User: The target is a secreted protein, with this sequence: MTGEGCEPDVPGAGGFVVDARDGRVGRVTGRSGPNLRLRPPGGGPEWDCPPEAVRPASPGVVLRARVTEINREGQLPR

The starting nanobody, numbered sequentially along its chain, is: QVQLQESGGGLVQPGGSLRLSCAASGDFSSIDNVGWYRQAPGHQRELVAVKLSDGTTLYTESVKGRFTISRDNARKMVYLQMNSLKPEDTAVYYCNAIRFLSDYDPYDKDQYWGQGTQVTVSS

Folding the sequences together gives this model.
Amino acid sequence: MTGEGCEPDVPGAGGFVVDARDGRVGRVTGRSGPNLRLRPPGGGPEWDCPPEAVRPASPGVVLRARVTEINREGQLPR
Amino acid sequence: QVQLQESGGGLVQPGGSLRLSCAASGDFSSIDNVGWYRQAPGHQRELVAVKLSDGTTLYTESVKGRFTISRDNARKMVYLQMNSLKPEDTAVYYCNAIRFLSDYDPYDKDQYWGQGTQVTVSS
């Protein structure tokens, strides 16, 4: 229930959501004030999303996002 | 395909009001989200207001309570009512529209922008 913002060191702890404002998909990594902090599965800066804009990601979207994360992690230099 | 054209910008004194209009042409009924963004010189374009397909309206914090977004599907119009204007609101304002092409894939979308209208708040 209360996983966001507490323990940021747990990889992949949050689930994926959709930011309905523009359709971006992100993994919940915590909170930023009243907003959720989201991480793009393909890399790049995190962003803040108000809870009112958060929508559930369908199973297909979740799978696609997880595959994107896994592929990106395999490409990172050591 | 949708084309957007903004109007209603201009010079206004602090505390004044303006109403921006955005006329859509083409298939406006397929548009899910409508919104307004703004860009001041030397700054990135920022979201001002958005109205989602479910009717939810969201505003950046600095304009809450002063600005109101609305949508008129019959007239193919999007509006931004701007009250209690401040010099910090000076920017080019852009109308934005998003059509999601899939109920379950938010990556599959079309996005449309107008050319912008200048709002200047100055004494």

All structures and binding outcomes here are computed rather than measured.

The first mutant changes the binder's F to E at position 100, D to S at position 105 and Y to L at position 107. On the target, F100 touches D22 and G23, D105 forms a salt bridge with R64, and Y107 touches V25 and R64. What happens?

Advisor: It is predicted to bind far worse, and no reliable pose emerges. Placing a carboxylate near target D22 while removing a salt bridge may be costly, but the edits cannot be separated.

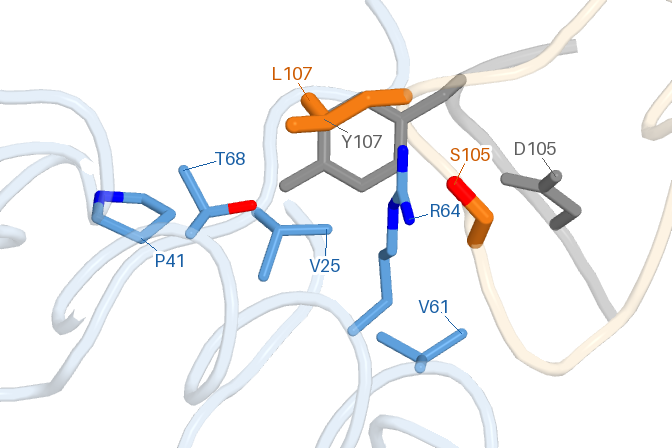
Y to L at position 107 and D to S at position 105 appear with old side chains gray, new ones orange, and target V25, V61 and R64 blue. Throughout, dashed lines are the polar contacts of just the one model drawn; some don't hold up in repeat predictions, and the text doesn't count them.

User: What about V to S at position 50? The valine rests against target R21.

Advisor: This ranks far worse, so the starting design remains the incumbent. The binder cannot be placed with confidence. The aliphatic stretch of target R21 probably needs a nonpolar partner, which small, polar serine does not supply.

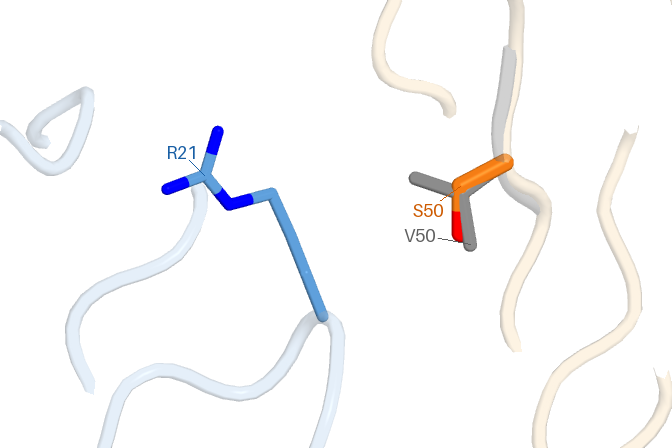
V to S at position 50 is overlaid on the earlier pose beside target R21.

User: Next come N to T at position 33, I to H at position 98 and Y to F at position 104. N33 hydrogen-bonds to the target backbone at A20 and R21, I98 touches target D22, and Y104 has a backbone hydrogen bond to target S58.

Advisor: Predicted binding is worse, with no dependable pose. Phenylalanine could keep a backbone bond, so I suspect the shorter reach of T33 or the polarity of H98, though neither is isolated.

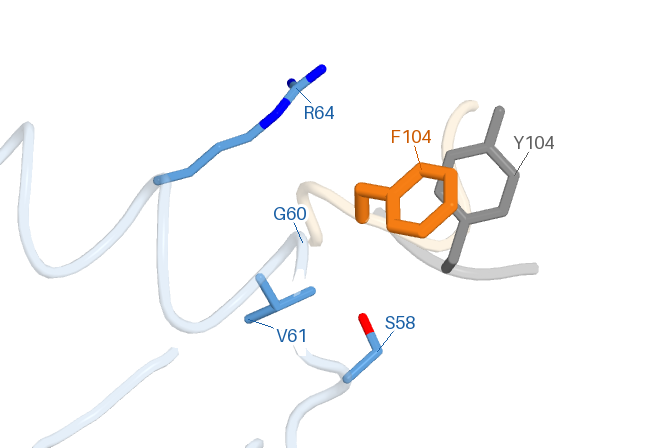
Y to F at position 104 is shown with target S58, V61 and R64.

User: And N to D at position 33, Y to H at position 104 and Y to G at position 107? These involve the same hydrogen bonds from N33 and Y104, plus the ring against target V25 and R64.

Advisor: The mutant ranks far worse, and its placement is uncertain. Aspartate's side chain cannot donate a hydrogen bond as asparagine's can, and glycine removes a whole packing surface. Either could contribute.

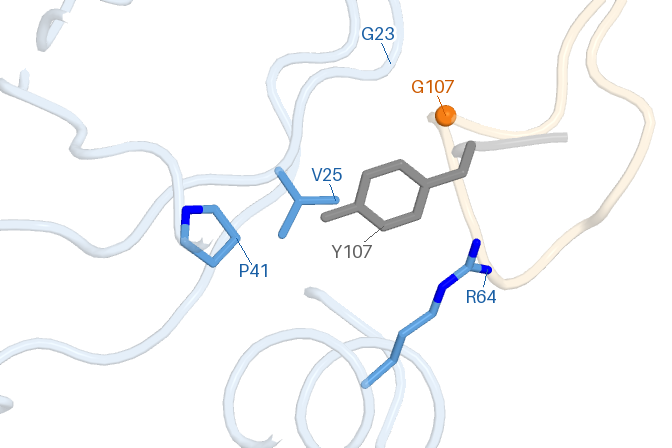
Y to G at position 107 is overlaid on the earlier pose near target V25 and R64.

User: What does P to D at position 106 do? This CDR3 proline lies against target V18, G23 and V61.

Advisor: It is predicted to bind better and becomes the incumbent. D106 touches the target strand at G23 and R24, making a backbone-to-backbone hydrogen bond with G23. Proline lacks a backbone NH, so replacing it plausibly allows that pairing, and a negative charge may suit the neighboring arginine.

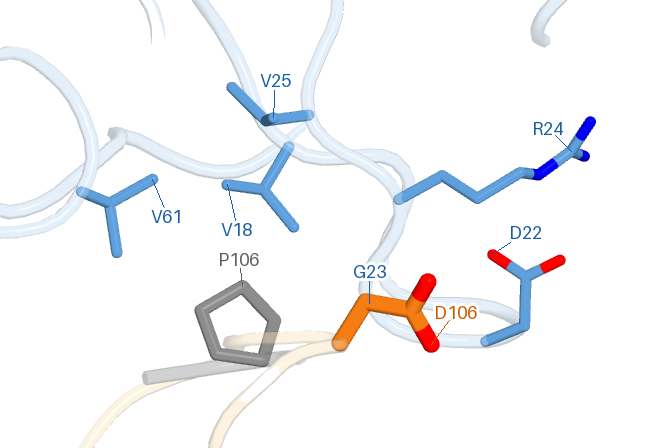
P to D at position 106 is shown with target V18, G23, R24 and V61.

User: From there, consider Y to N at position 104 and Y to V at position 107. Y104 now sits against target V18, A20 and R55, and Y107 against target R64.

Advisor: That pair ranks worse. N104 only grazes target V61, V107 only grazes target V61 and R64, and binder D106 stops packing against target G23. The shorter side chains probably leave this surface underfilled.

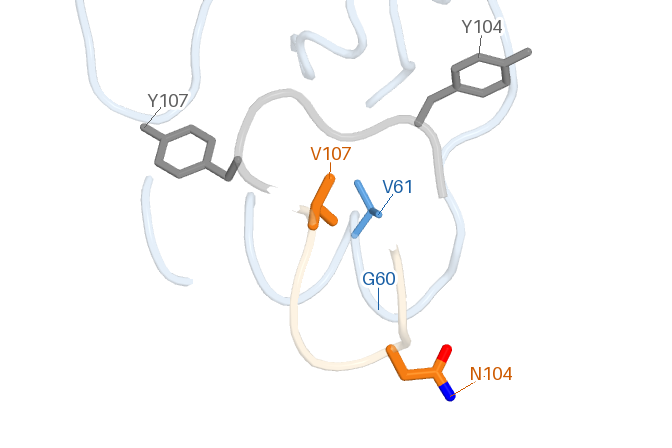
Y to N at position 104 and Y to V at position 107 appear near target G60 and V61, with the old binder overlaid on the new pose.

User: How about Y to M at position 104 alone, replacing the ring on target V18, A20 and R55?

Advisor: It is predicted to bind worse. M104 finds no consistent target contact, perhaps because a flexible chain settles less readily than a ring in this setting.

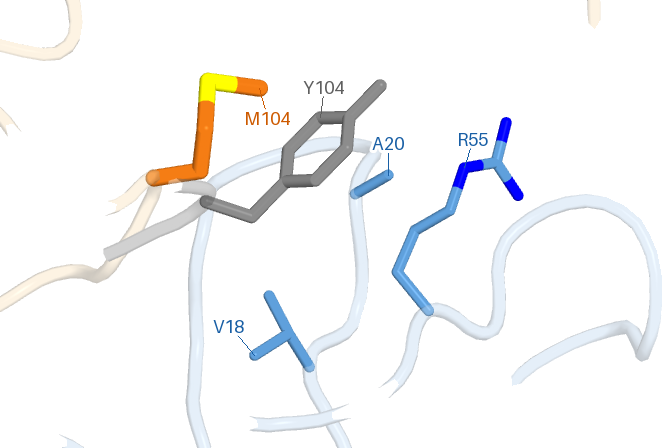
Y to M at position 104 is shown with target V18, A20 and R55.

User: Suppose Y to M at position 104 comes with L to I at position 58, where the leucine touches target R21 and A53.

Advisor: Together they rank better, and both enter the incumbent. I58 keeps those contacts and adds target E52, while M104 reaches target V18 and A20. Since methionine alone ranks worse, the edit at 58 makes the difference. Its branching close to the backbone may fit the target's E52 and A53 more snugly.

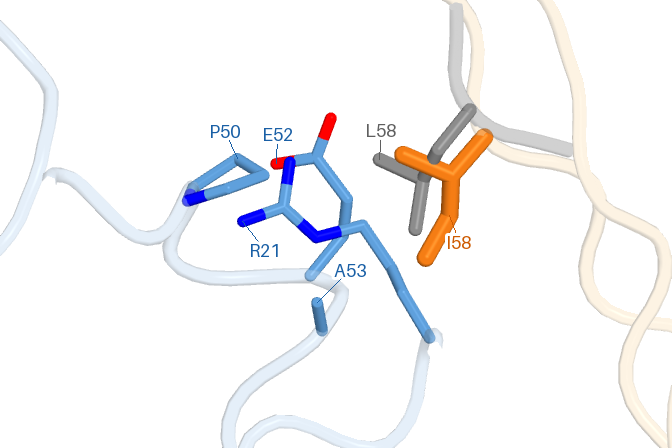
L to I at position 58 is shown with target R21, E52 and A53.

User: Now take V to I at position 50, L to P at position 101 and Y to L at position 107. V50 touches target R21, L101 has no regular partner, and Y107 touches target R64.

Advisor: This is predicted to bind better, and all three carry forward. I50 and L107 keep the same partners, and P101 still has none. Elsewhere, binder T56 gains a hydrogen bond to target R55, M104 reaches that arginine, and D103 packs against target S58, while binder L47 leaves target R21. Proline might preorganize CDR3, but no single edit can take the credit.

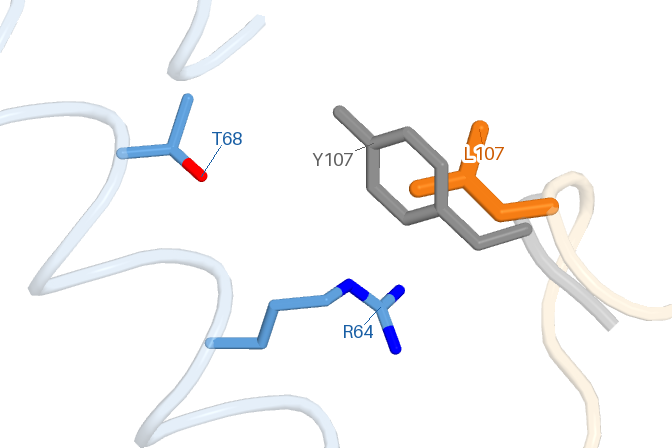
Y to L at position 107 is shown with target R64 and T68.

User: What follows from L to I at position 52 and D to K at position 106? L52 touches target A20, and D106 lies along target G23 and R24.

Advisor: The ranking is far worse. I52 still touches target A20, but K106 loses the strand, and binder D103 loses target S58 and V61. Lysine also has a backbone NH, so that alone seems insufficient. Repulsion from target R24 is a plausible, unisolated cause.

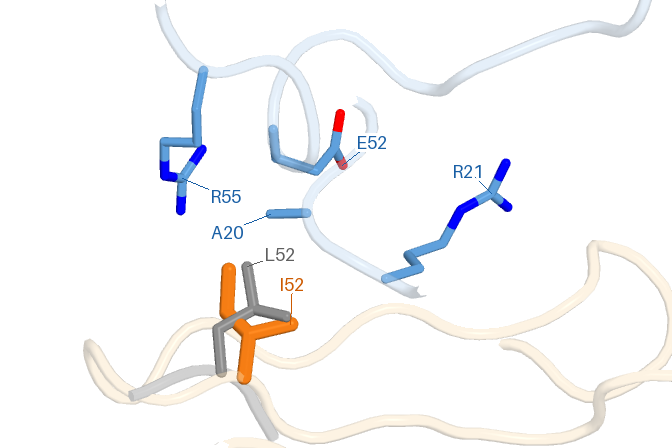
L to I at position 52 is shown with target A20, R21 and R55.

User: And D to F at position 54 with I to R at position 58? D54 forms a salt bridge with target R55, and I58 touches target R21, E52 and A53.

Advisor: It is predicted to bind far worse, without a trustworthy pose. Phenylalanine cannot form the salt bridge, and arginine brings positive charge near target R21, so both may spoil the charge match.

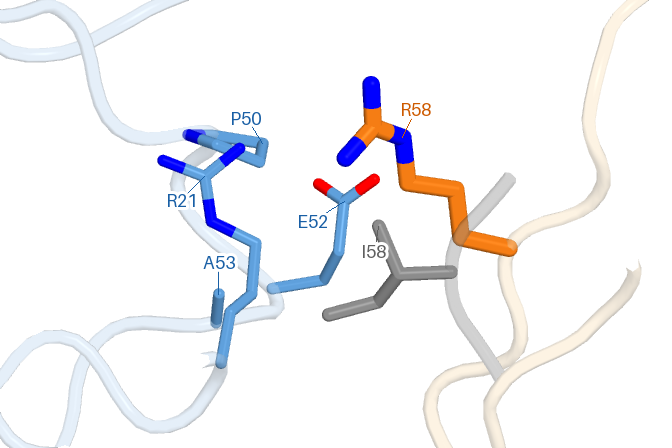
I to R at position 58 is shown with target R21, E52 and A53.

User: Consider D to H at position 103, M to V at position 104 and D to Y at position 105. On the target, D103 hydrogen-bonds to S58 and touches V61, M104 covers V18, A20 and R55, and D105 touches V61 and pairs with R64.

Advisor: This ranks worse. H103 has no stable contact, and V104 only brushes target V61. Y105 instead covers target V18, A20, G23 and R55, while binder D106 shifts its packing from target G23 and R24 to V25. Tyrosine seems to take over methionine's patch without repaying the lost polar bonds.

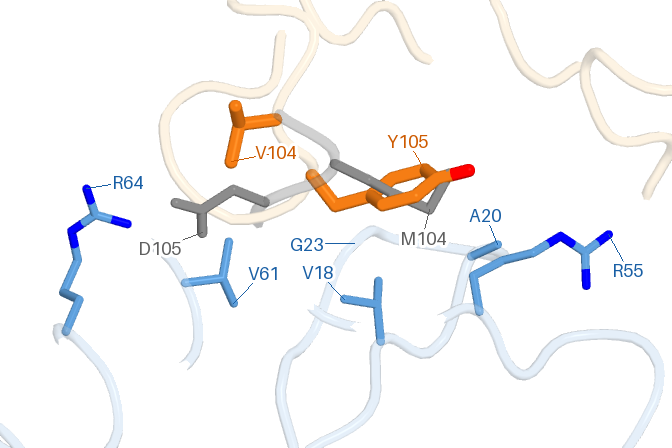
D to Y at position 105 and M to V at position 104 appear with target V18, A20, R55 and R64.

User: What about I to F at position 50 and L to W at position 107? The old residues touch target R21 and R64, respectively.

Advisor: Predicted binding is far worse. Both rings keep those partners, but the pose shifts, and packing is lost between binder D103 and target S58 and between binder M104 and target R55. The added bulk probably displaces the binder.

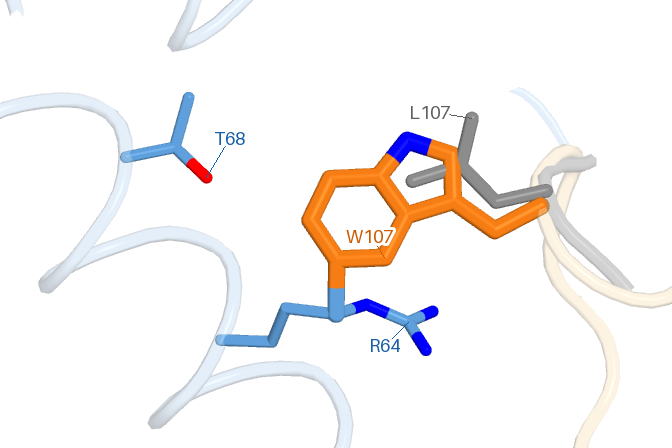
L to W at position 107 is shown with target R64 and T68.

User: Does I to V at position 50, against target R21, matter on its own?

Advisor: It ranks about the same, so the incumbent keeps I50. Valine still touches target R21, and binder L47 regains its contact there. Either aliphatic residue seems adequate, suggesting that the earlier gain owes more to position 101, 107 or both.

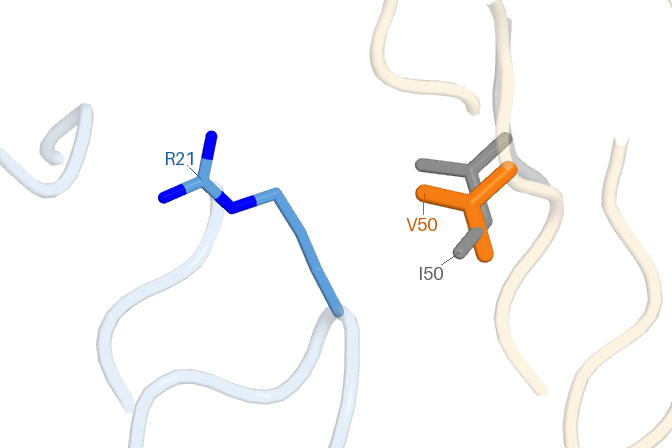
I to V at position 50 is shown with target R21.

User: Next are L to A at position 52, S to N at position 53 and M to P at position 104. L52 touches target A20, S53 has no consistent contact, and M104 covers target V18, A20 and R55.

Advisor: This mutant ranks far worse and yields no reliable pose. Trimming two side chains around target A20 may strip away nonpolar packing, and proline could also distort the loop.

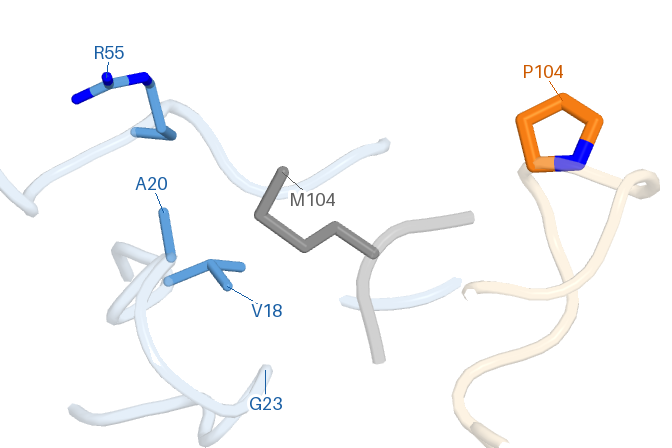
M to P at position 104 is overlaid on the earlier pose near target V18, A20 and R55.

User: How does L to Q at position 107 fare? The leucine leans on target R64.

Advisor: Predicted binding is essentially unchanged, and L107 stays. Q107 makes no lasting target contact, so the leucine's packing apparently contributes little.

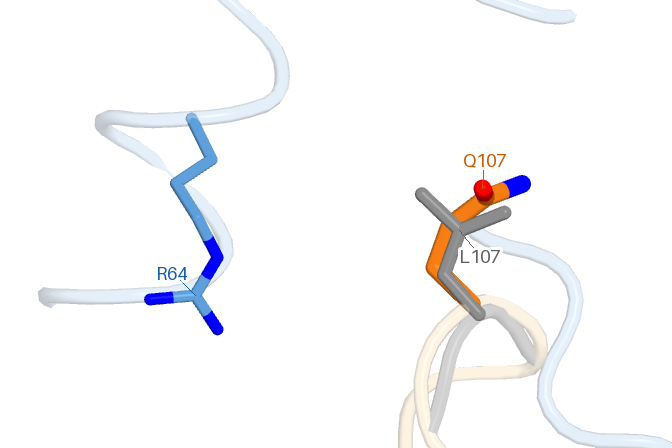
L to Q at position 107 is shown with target R64.

User: And D to G at position 103 with D to P at position 105? These aspartates bond to target S58 and R64, respectively, and both touch target V61.

Advisor: The mutant is predicted to bind worse. G103 loses contact, and P105 moves onto target V18 and A20. Binder L52, I58 and D106 gain contacts, but T56 loses its bond to target R55, F100 leaves target G23, and M104 leaves target V18. The new packing apparently cannot replace the polar bonds.

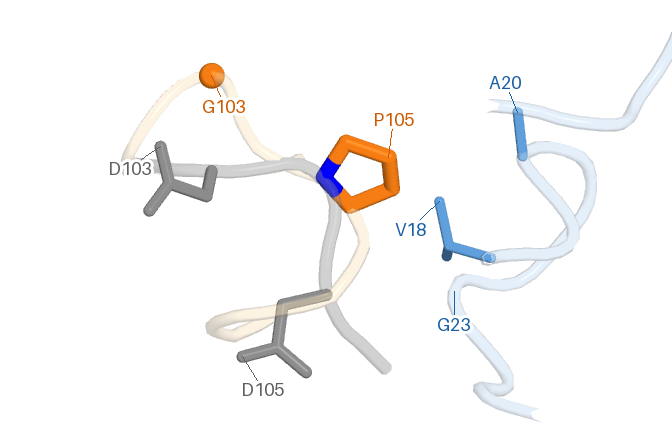
D to P at position 105 and D to G at position 103 appear near target V18, A20 and G23, with the old binder overlaid on the new pose.

User: Which design ranks best overall, and what does this target want?

Advisor: The incumbent, carrying I50, I58, P101, M104, D106 and L107, is predicted to bind far better than the start, with a confidently modelled interface. Its sequence is: QVQLQESGGGLVQPGGSLRLSCAASGDFSSIDNVGWYRQAPGHQRELVAIKLSDGTTIYTESVKGRFTISRDNARKMVYLQMNSLKPEDTAVYYCNAIRFPSDMDDLDKDQYWGQGTQVTVSS

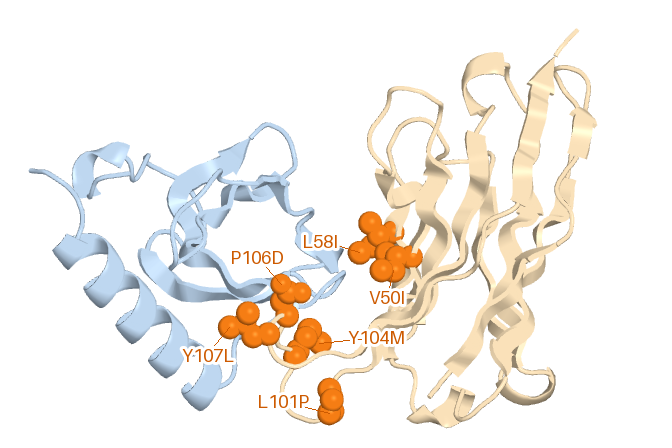
The whole final complex shows the target in pale blue and the binder in pale orange, with side chains that differ from the start as orange spheres.

The predictions favor medium-sized nonpolar side chains around target V18, A20 and R21: valine or isoleucine at binder position 50, L52, and I58 accompanying M104. They also favor aspartates near the target's arginines, with binder D54 facing R55, D105 facing R64, and D106 beside R24, where its backbone pairs with target G23.

Hydrogen bonds from binder N33, T56, D103 and K109, plus packing by F100, complete the modelled interface, though none is tested alone. Position 107 accepts leucine or glutamine.

The predictions disfavor serine at position 50 and, on the weaker evidence of combined edits, bulky rings at 50 and 107 together, positive charge at 58 or 106, and loss of the interface aspartates.